The target is a DUF3775 domain-containing protein from Bacillus. Its binding site is a mostly helical surface, with a hydrophobic patch beside a group of charged side chains. The binder is a helical miniprotein of 75 residues.

Target sequence: MLGEMNVILKGVIKLARDRRLFYEQLDKGDSGSSPQDIIDFSKSPEGQELAKKEELLENYLKELDFDTVKNIQTIMYLGRDKDYNKEDTPEEIYRKEREYFDSQGWNSQDIEINKIVEKAPLDKYLEDGLEILKITTLK

Starting binder: SELAELISEARKKLRRVAREAHRKGVLSENMIRELIAQMVKNGELTDLAKYLEKKGGVEAVIEALDVKEIYDHFR

Predicted structure:
Amino acid sequence: MLGEMNVILKGVIKLARDRRLFYEQLDKGDSGSSPQDIIDFSKSPEGQELAKKEELLENYLKELDFDTVKNIQTIMYLGRDKDYNKEDTPEEIYRKEREYFDSQGWNSQDIEINKIVEKAPLDKYLEDGLEILKITTLK
Amino acid sequence: SELAELISEARKKLRRVAREAHRKGVLSENMIRELIAQMVKNGELTDLAKYLEKKGGVEAVIEALDVKEIYDHFR
Repeated sequence: MLGEMNVILKGVIKLARDRRLFYEQLDKGDSGSSPQDIIDFSKSPEGQELAKKEELLENYLKELDFDTVKNIQTIMYLGRDKDYNKEDTPEEIYRKEREYFDSQGWNSQDIEINKIVEKAPLDKYLEDGLEILKITTLK
Repeated sequence: SELAELISEARKKLRRVAREAHRKGVLSENMIRELIAQMVKNGELTDLAKYLEKKGGVEAVIEALDVKEIYDHFR
């Protein structure tokens, strides 16, 4: 396990949690889901603040090398889908998951970053993936 | 190019709006098309729409932004 990977994952999780908690605290009421209703939210002060939090997350990820972005995405999908052999060791679980995505091919770094930013709830997916892999973020 | 820059700017605006549709559970390719059409009507994609005016207006904007590609980024 890379020493800097724990610090990086903590940073991504914090930014993702900040975004999620901000969104969940909003009193959205039963505003409609029409195209105009959705656009109106995006232009609101609350929607603009949410966009700033998304930009922080995007900028954090853009400073990482591509292999690191691939690792984060692998951990994210592991936590979301939980599709692994429970008899495998954490090392085998990660290796198999990463090999699957390597075999499917990667888009550009910008596209793969966008896939990470767009996942909700990203922080929970990453936390669940780290739990499966037996990785502690505080140590 | 100028067109590529206009598309890039329009995609940034659209992506932000599409994320909200996704959070509300209503994102689909049709919703993305509707969002584009409404944003053009609202004057929010004016530069791209004006650039493509002679190529079909709103339909040309929808084609240029590649709705299927945008939707696939949410999977």

All structures and binding effects here are computed rather than measured, and may be mistaken.

At the start, binder helices 1 and 2 cover the target's hydrophobic P35, I38 and I39. Helix 1 also reaches target Y23, E54 and E118, while helix 5 rests on target I111 and E118. Each variant is built on the baseline, the best design so far, and residues belong to the binder unless marked as the target's.

In comparison to the baseline, the binder carrying E44D shows essentially no change in predicted affinity. The shorter aspartate in helix 3 stops packing against target K43 but keeps the salt bridge, so the extra length seems dispensable. E44 stays.

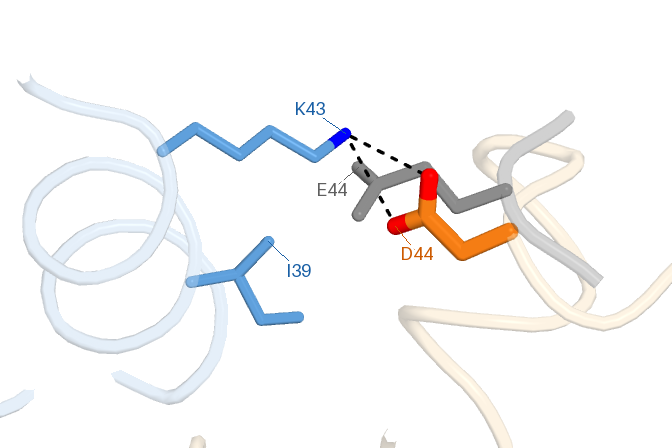
E44D beside target I39 and K43, with the old side chain gray, the new one orange and target residues blue. Each close-up shows one of several predicted models, with close polar atoms joined by dashes; a bond that most other predictions lack is treated as absent in the text.

With N42D, in helix 2, predicted binding moves neither up nor down. Aspartate preserves the hydrogen bond to target Q36 and adds a salt bridge to target K43, while helix 1 loses some packing. Surface ion pairs often gain little over contact with water, which may apply here. N42 is retained.

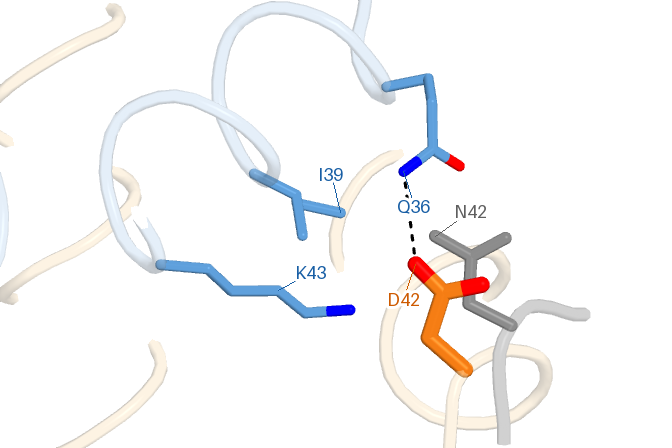
N42D with target Q36, I39 and K43.

What the H22M variant does to modelled binding is essentially nothing. Histidine and methionine both only graze target E118 from helix 1, so the mutation has little to act on and is set aside.

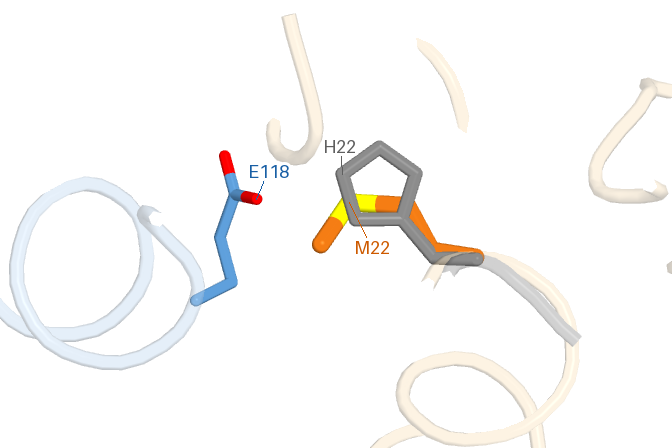
H22M near target E118.

Judged against the baseline, the combination of E20I, E34F, N42D and F74L confers diminished predicted binding and is dropped. In helix 1, isoleucine 20 still touches target I38 and F41 but gives up glutamate's hydrogen bond and packing with target Y23. F34 and L74 keep their predecessors' partners, and N42D was neutral alone. Position 20 is thus a plausible culprit, though it is not isolated.

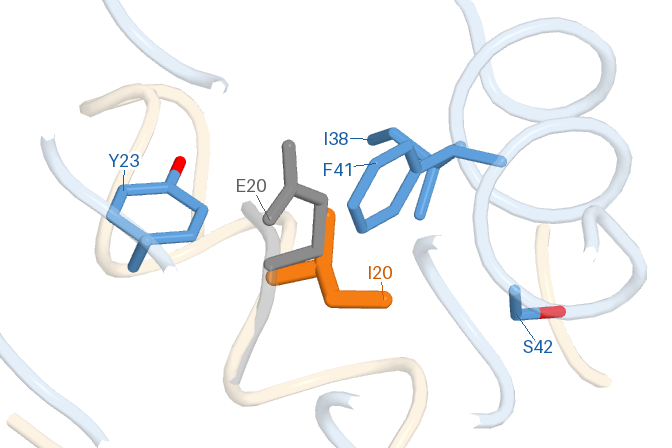
E20I among target Y23, I38, F41 and S42.

After Y71L, the binder is expected to gain affinity over the baseline. Neither side chain at this helix 5 position makes lasting contact with the target, so the contacts do not explain the gain. An effect on the binder's own packing is possible. Y71L joins the baseline.

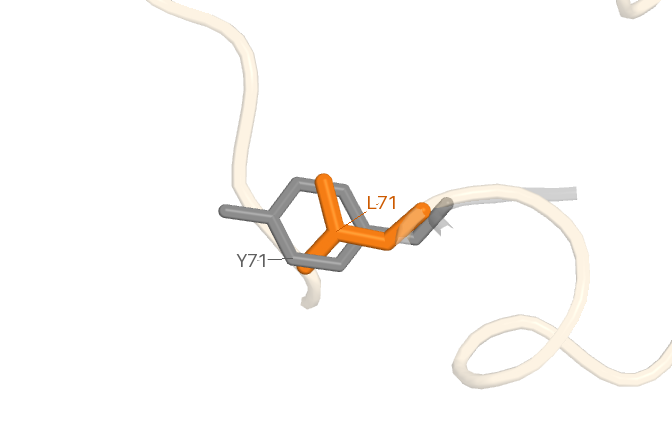
Y71L, with no target residue close enough to be drawn.

Compared with this new baseline, the binder carrying H73R shows a gain in predicted affinity. Histidine in helix 5 lies against target I111 and K115. Arginine still leans on target I111 and hydrogen-bonds to target N114, and a backbone hydrogen bond forms with target K119. Elsewhere, R19 gains packing on target E54 and loses a salt bridge to target E58. The new hydrogen bonds may anchor helix 5 better, and H73R is carried forward.

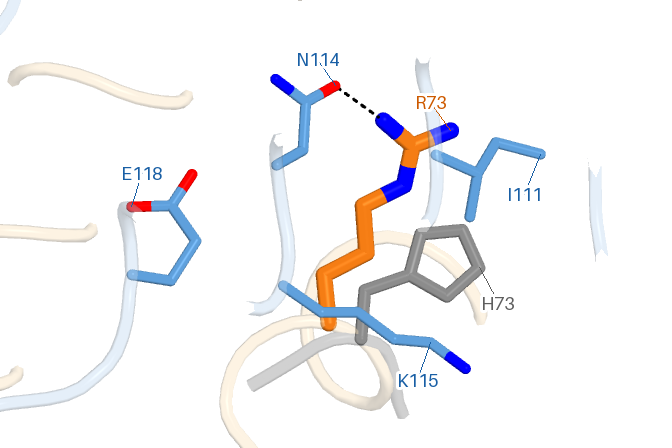
H73R with target I111, N114, K115 and E118.

For R19K, in helix 1, the direction of predicted binding is steeply downward. Lysine keeps the salt bridges to target E54 and E118 and even hydrogen-bonds to the backbone of target V117. However, it no longer packs against target E54, and it sits near the target's own positive R19. Arginine's longer, flat-ended side chain may fit better, although the contacts hardly account for so large a loss. The binder keeps R19.

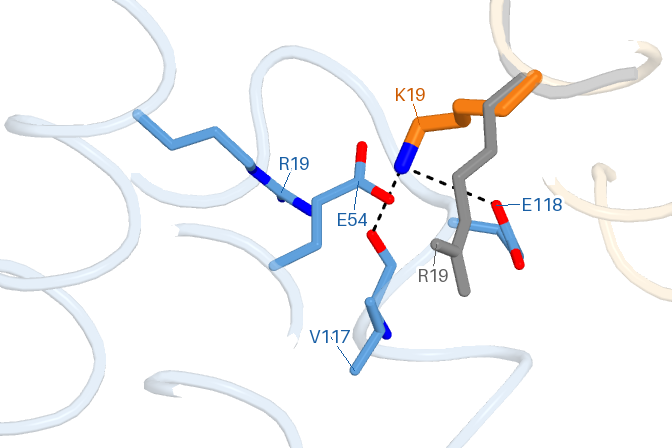
R19K among target R19, E54, V117 and E118.

The H22Q variant does next to nothing to computed binding. Where histidine only brushes target E118 and A120, glutamine hydrogen-bonds to the backbone of target E118. That bond may merely replace one to water, and the baseline stands.

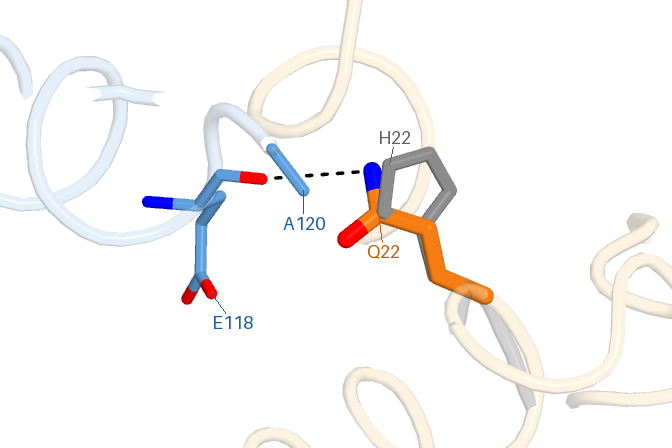
H22Q beside target E118 and A120.

Judged against the baseline, A21I confers far weaker predicted binding and is discarded. Alanine in helix 1 only skims target I38. The variant cannot be placed reliably on the target, so its contacts are unknown, but a bulky, branched side chain may simply lack room here.

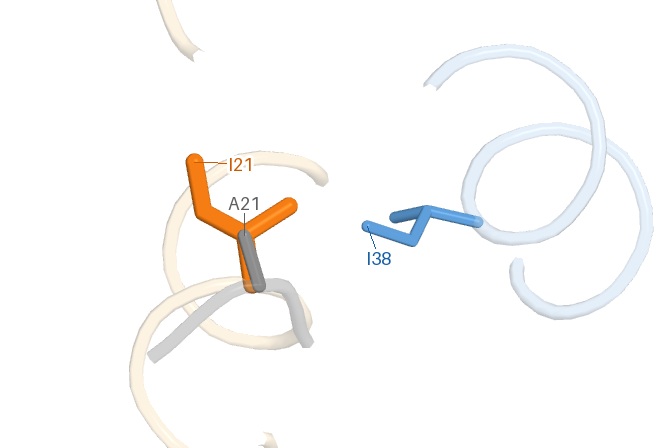
A21I near target I38.

After R15H, R19K, E20L and Q38P together, the binder is expected to lose a great deal of affinity. Position 15, in helix 1, trades its salt bridge with target E118 for a hydrogen bond, L20 loses target Y23, and P38 loses target Q36. Proline may also distort helix 2. Since R19K was very costly alone, the share of the others is unclear. None is kept.

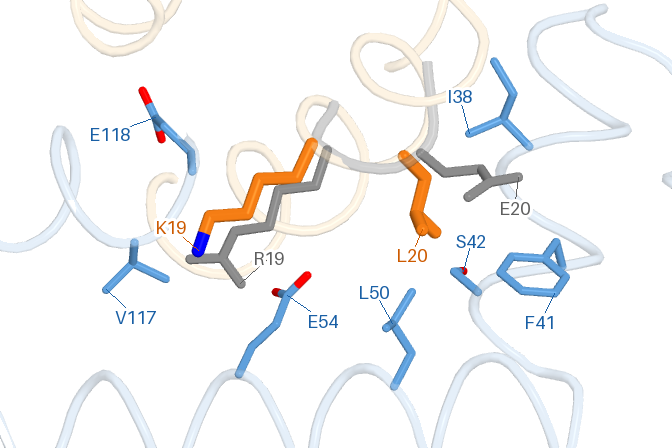
R19K and E20L with target I38, F41, S42, L50, E54, V117 and E118.

In comparison to the baseline, the binder carrying V17L, H22Q, I32M and A49V shows higher predicted affinity. Valine 17 in helix 1 touches target I39, whereas leucine reaches both target I38 and I39. Q22 scarcely meets the target this time, and positions 32 and 49, in helices 2 and 3, have no stable contact with it. Fuller coverage of the hydrophobic patch is a reasonable guess, but no single mutation can be credited. Binder R19 also nears target R19, suggesting that like charges alone did not cause the R19K loss. All four mutations enter the baseline.

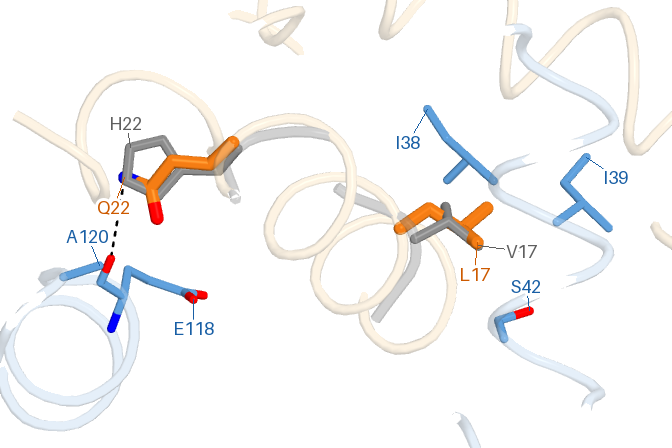
V17L and H22Q with target I38, I39, S42, E118 and A120.

With R23F, in helix 1, predicted binding falls sharply. Arginine lies along target Y23 and L50 and forms a salt bridge with target E54. Phenylalanine retains only target Y23, and neighbouring E20 loses its hold on that tyrosine. The ring probably costs both an ion pair and a neighbour's hydrogen bond, and R23 stays.

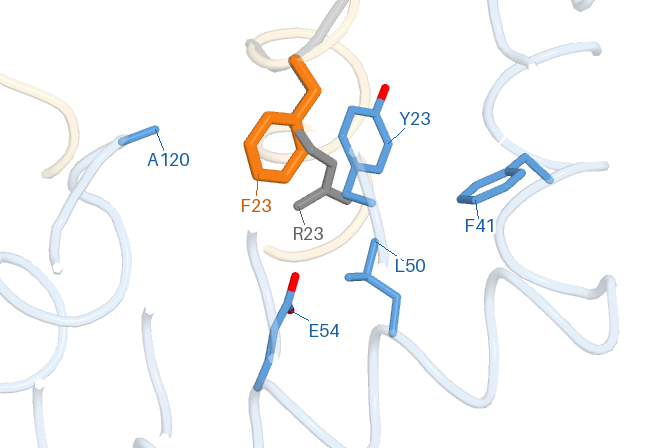
R23F among target Y23, F41, L50, E54 and A120.

What R73Q does to modelled binding is negligible. Glutamine reproduces arginine's hydrogen bonds to target N114 and K119 and its packing on target I111 and K115. This suggests that the benefit of H73R comes from hydrogen bonding and fit more than from charge. R73 remains.

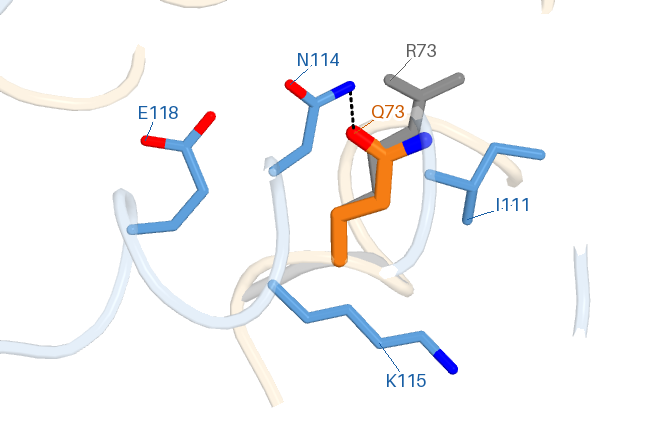
R73Q with target I111, N114, K115 and E118.

Judged against the baseline, R16D confers no real change in predicted binding. This helix 1 position loses its hydrogen bond to the backbone of target S42 and its contact with target A51, and puts a negative charge near target E54. The contacts do not explain why this is tolerated. R16 is kept.

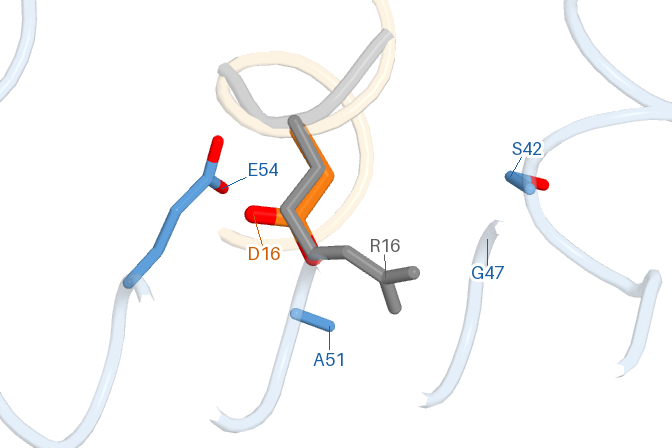
R16D with target S42, G47, A51 and E54.

After E34Y, in helix 2, the binder is expected to stay level with the baseline. Both side chains rest on target P35, and the larger ring finds no further partner. The mutation is not adopted.

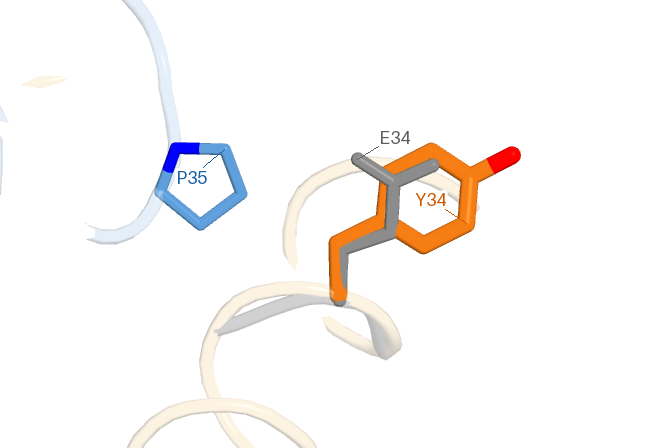
E34Y beside target P35.

Compared with the baseline, the binder carrying K24Q shows about the same predicted affinity. At the end of helix 1, lysine hydrogen-bonds to target S31 and the backbone of target G32, while glutamine keeps only the packing on target S33. Bonds to this loop may be worth little, and K24 stays.

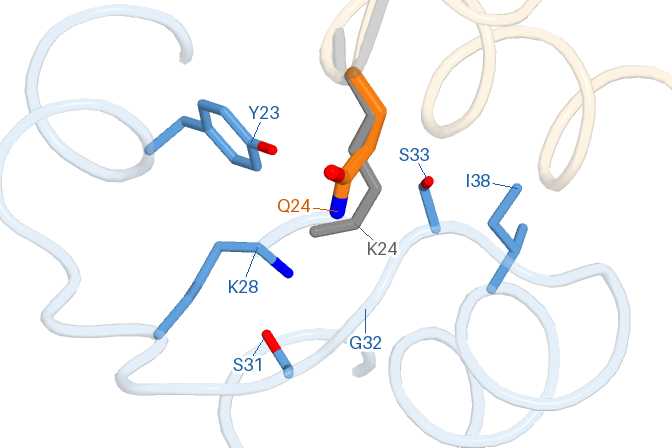
K24Q with target Y23, K28, S31, G32, S33 and I38.

The best design carries V17L, H22Q, I32M, A49V, Y71L and H73R, and is predicted to bind far better than the starting binder.

Final binder: SELAELISEARKKLRRLAREAQRKGVLSENMMRELIAQMVKNGELTDLVKYLEKKGGVEAVIEALDVKEILDRFR

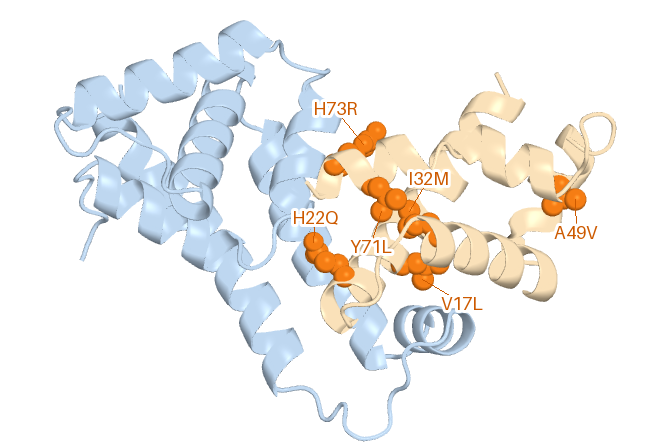
The final complex, with the target pale blue, the binder pale orange and side chains that differ from the start as orange spheres.

Against this target, the predictions favor a binder whose first helix presents arginines at 19 and 23 to target E54, with R19 also reaching target E118. They appear to favor glutamate at 20 for its hydrogen bond to target Y23, and a small residue at 21. Nonpolar L17, M31, L35 and M39 cover the patch formed by target P35, I38 and I39, while Q38 and N42 hydrogen-bond to target Q36. In helix 5, they favor leucine at 71 and a long hydrogen-bonding side chain at 73, either arginine or glutamine. Positions 16, 22, 24, 34, 42 and 44 tolerate the single mutations tried. The predictions argue against lysine at 19, isoleucine at 21 and phenylalanine at 23 and, less certainly, against hydrophobic residues at 20 and proline at 38.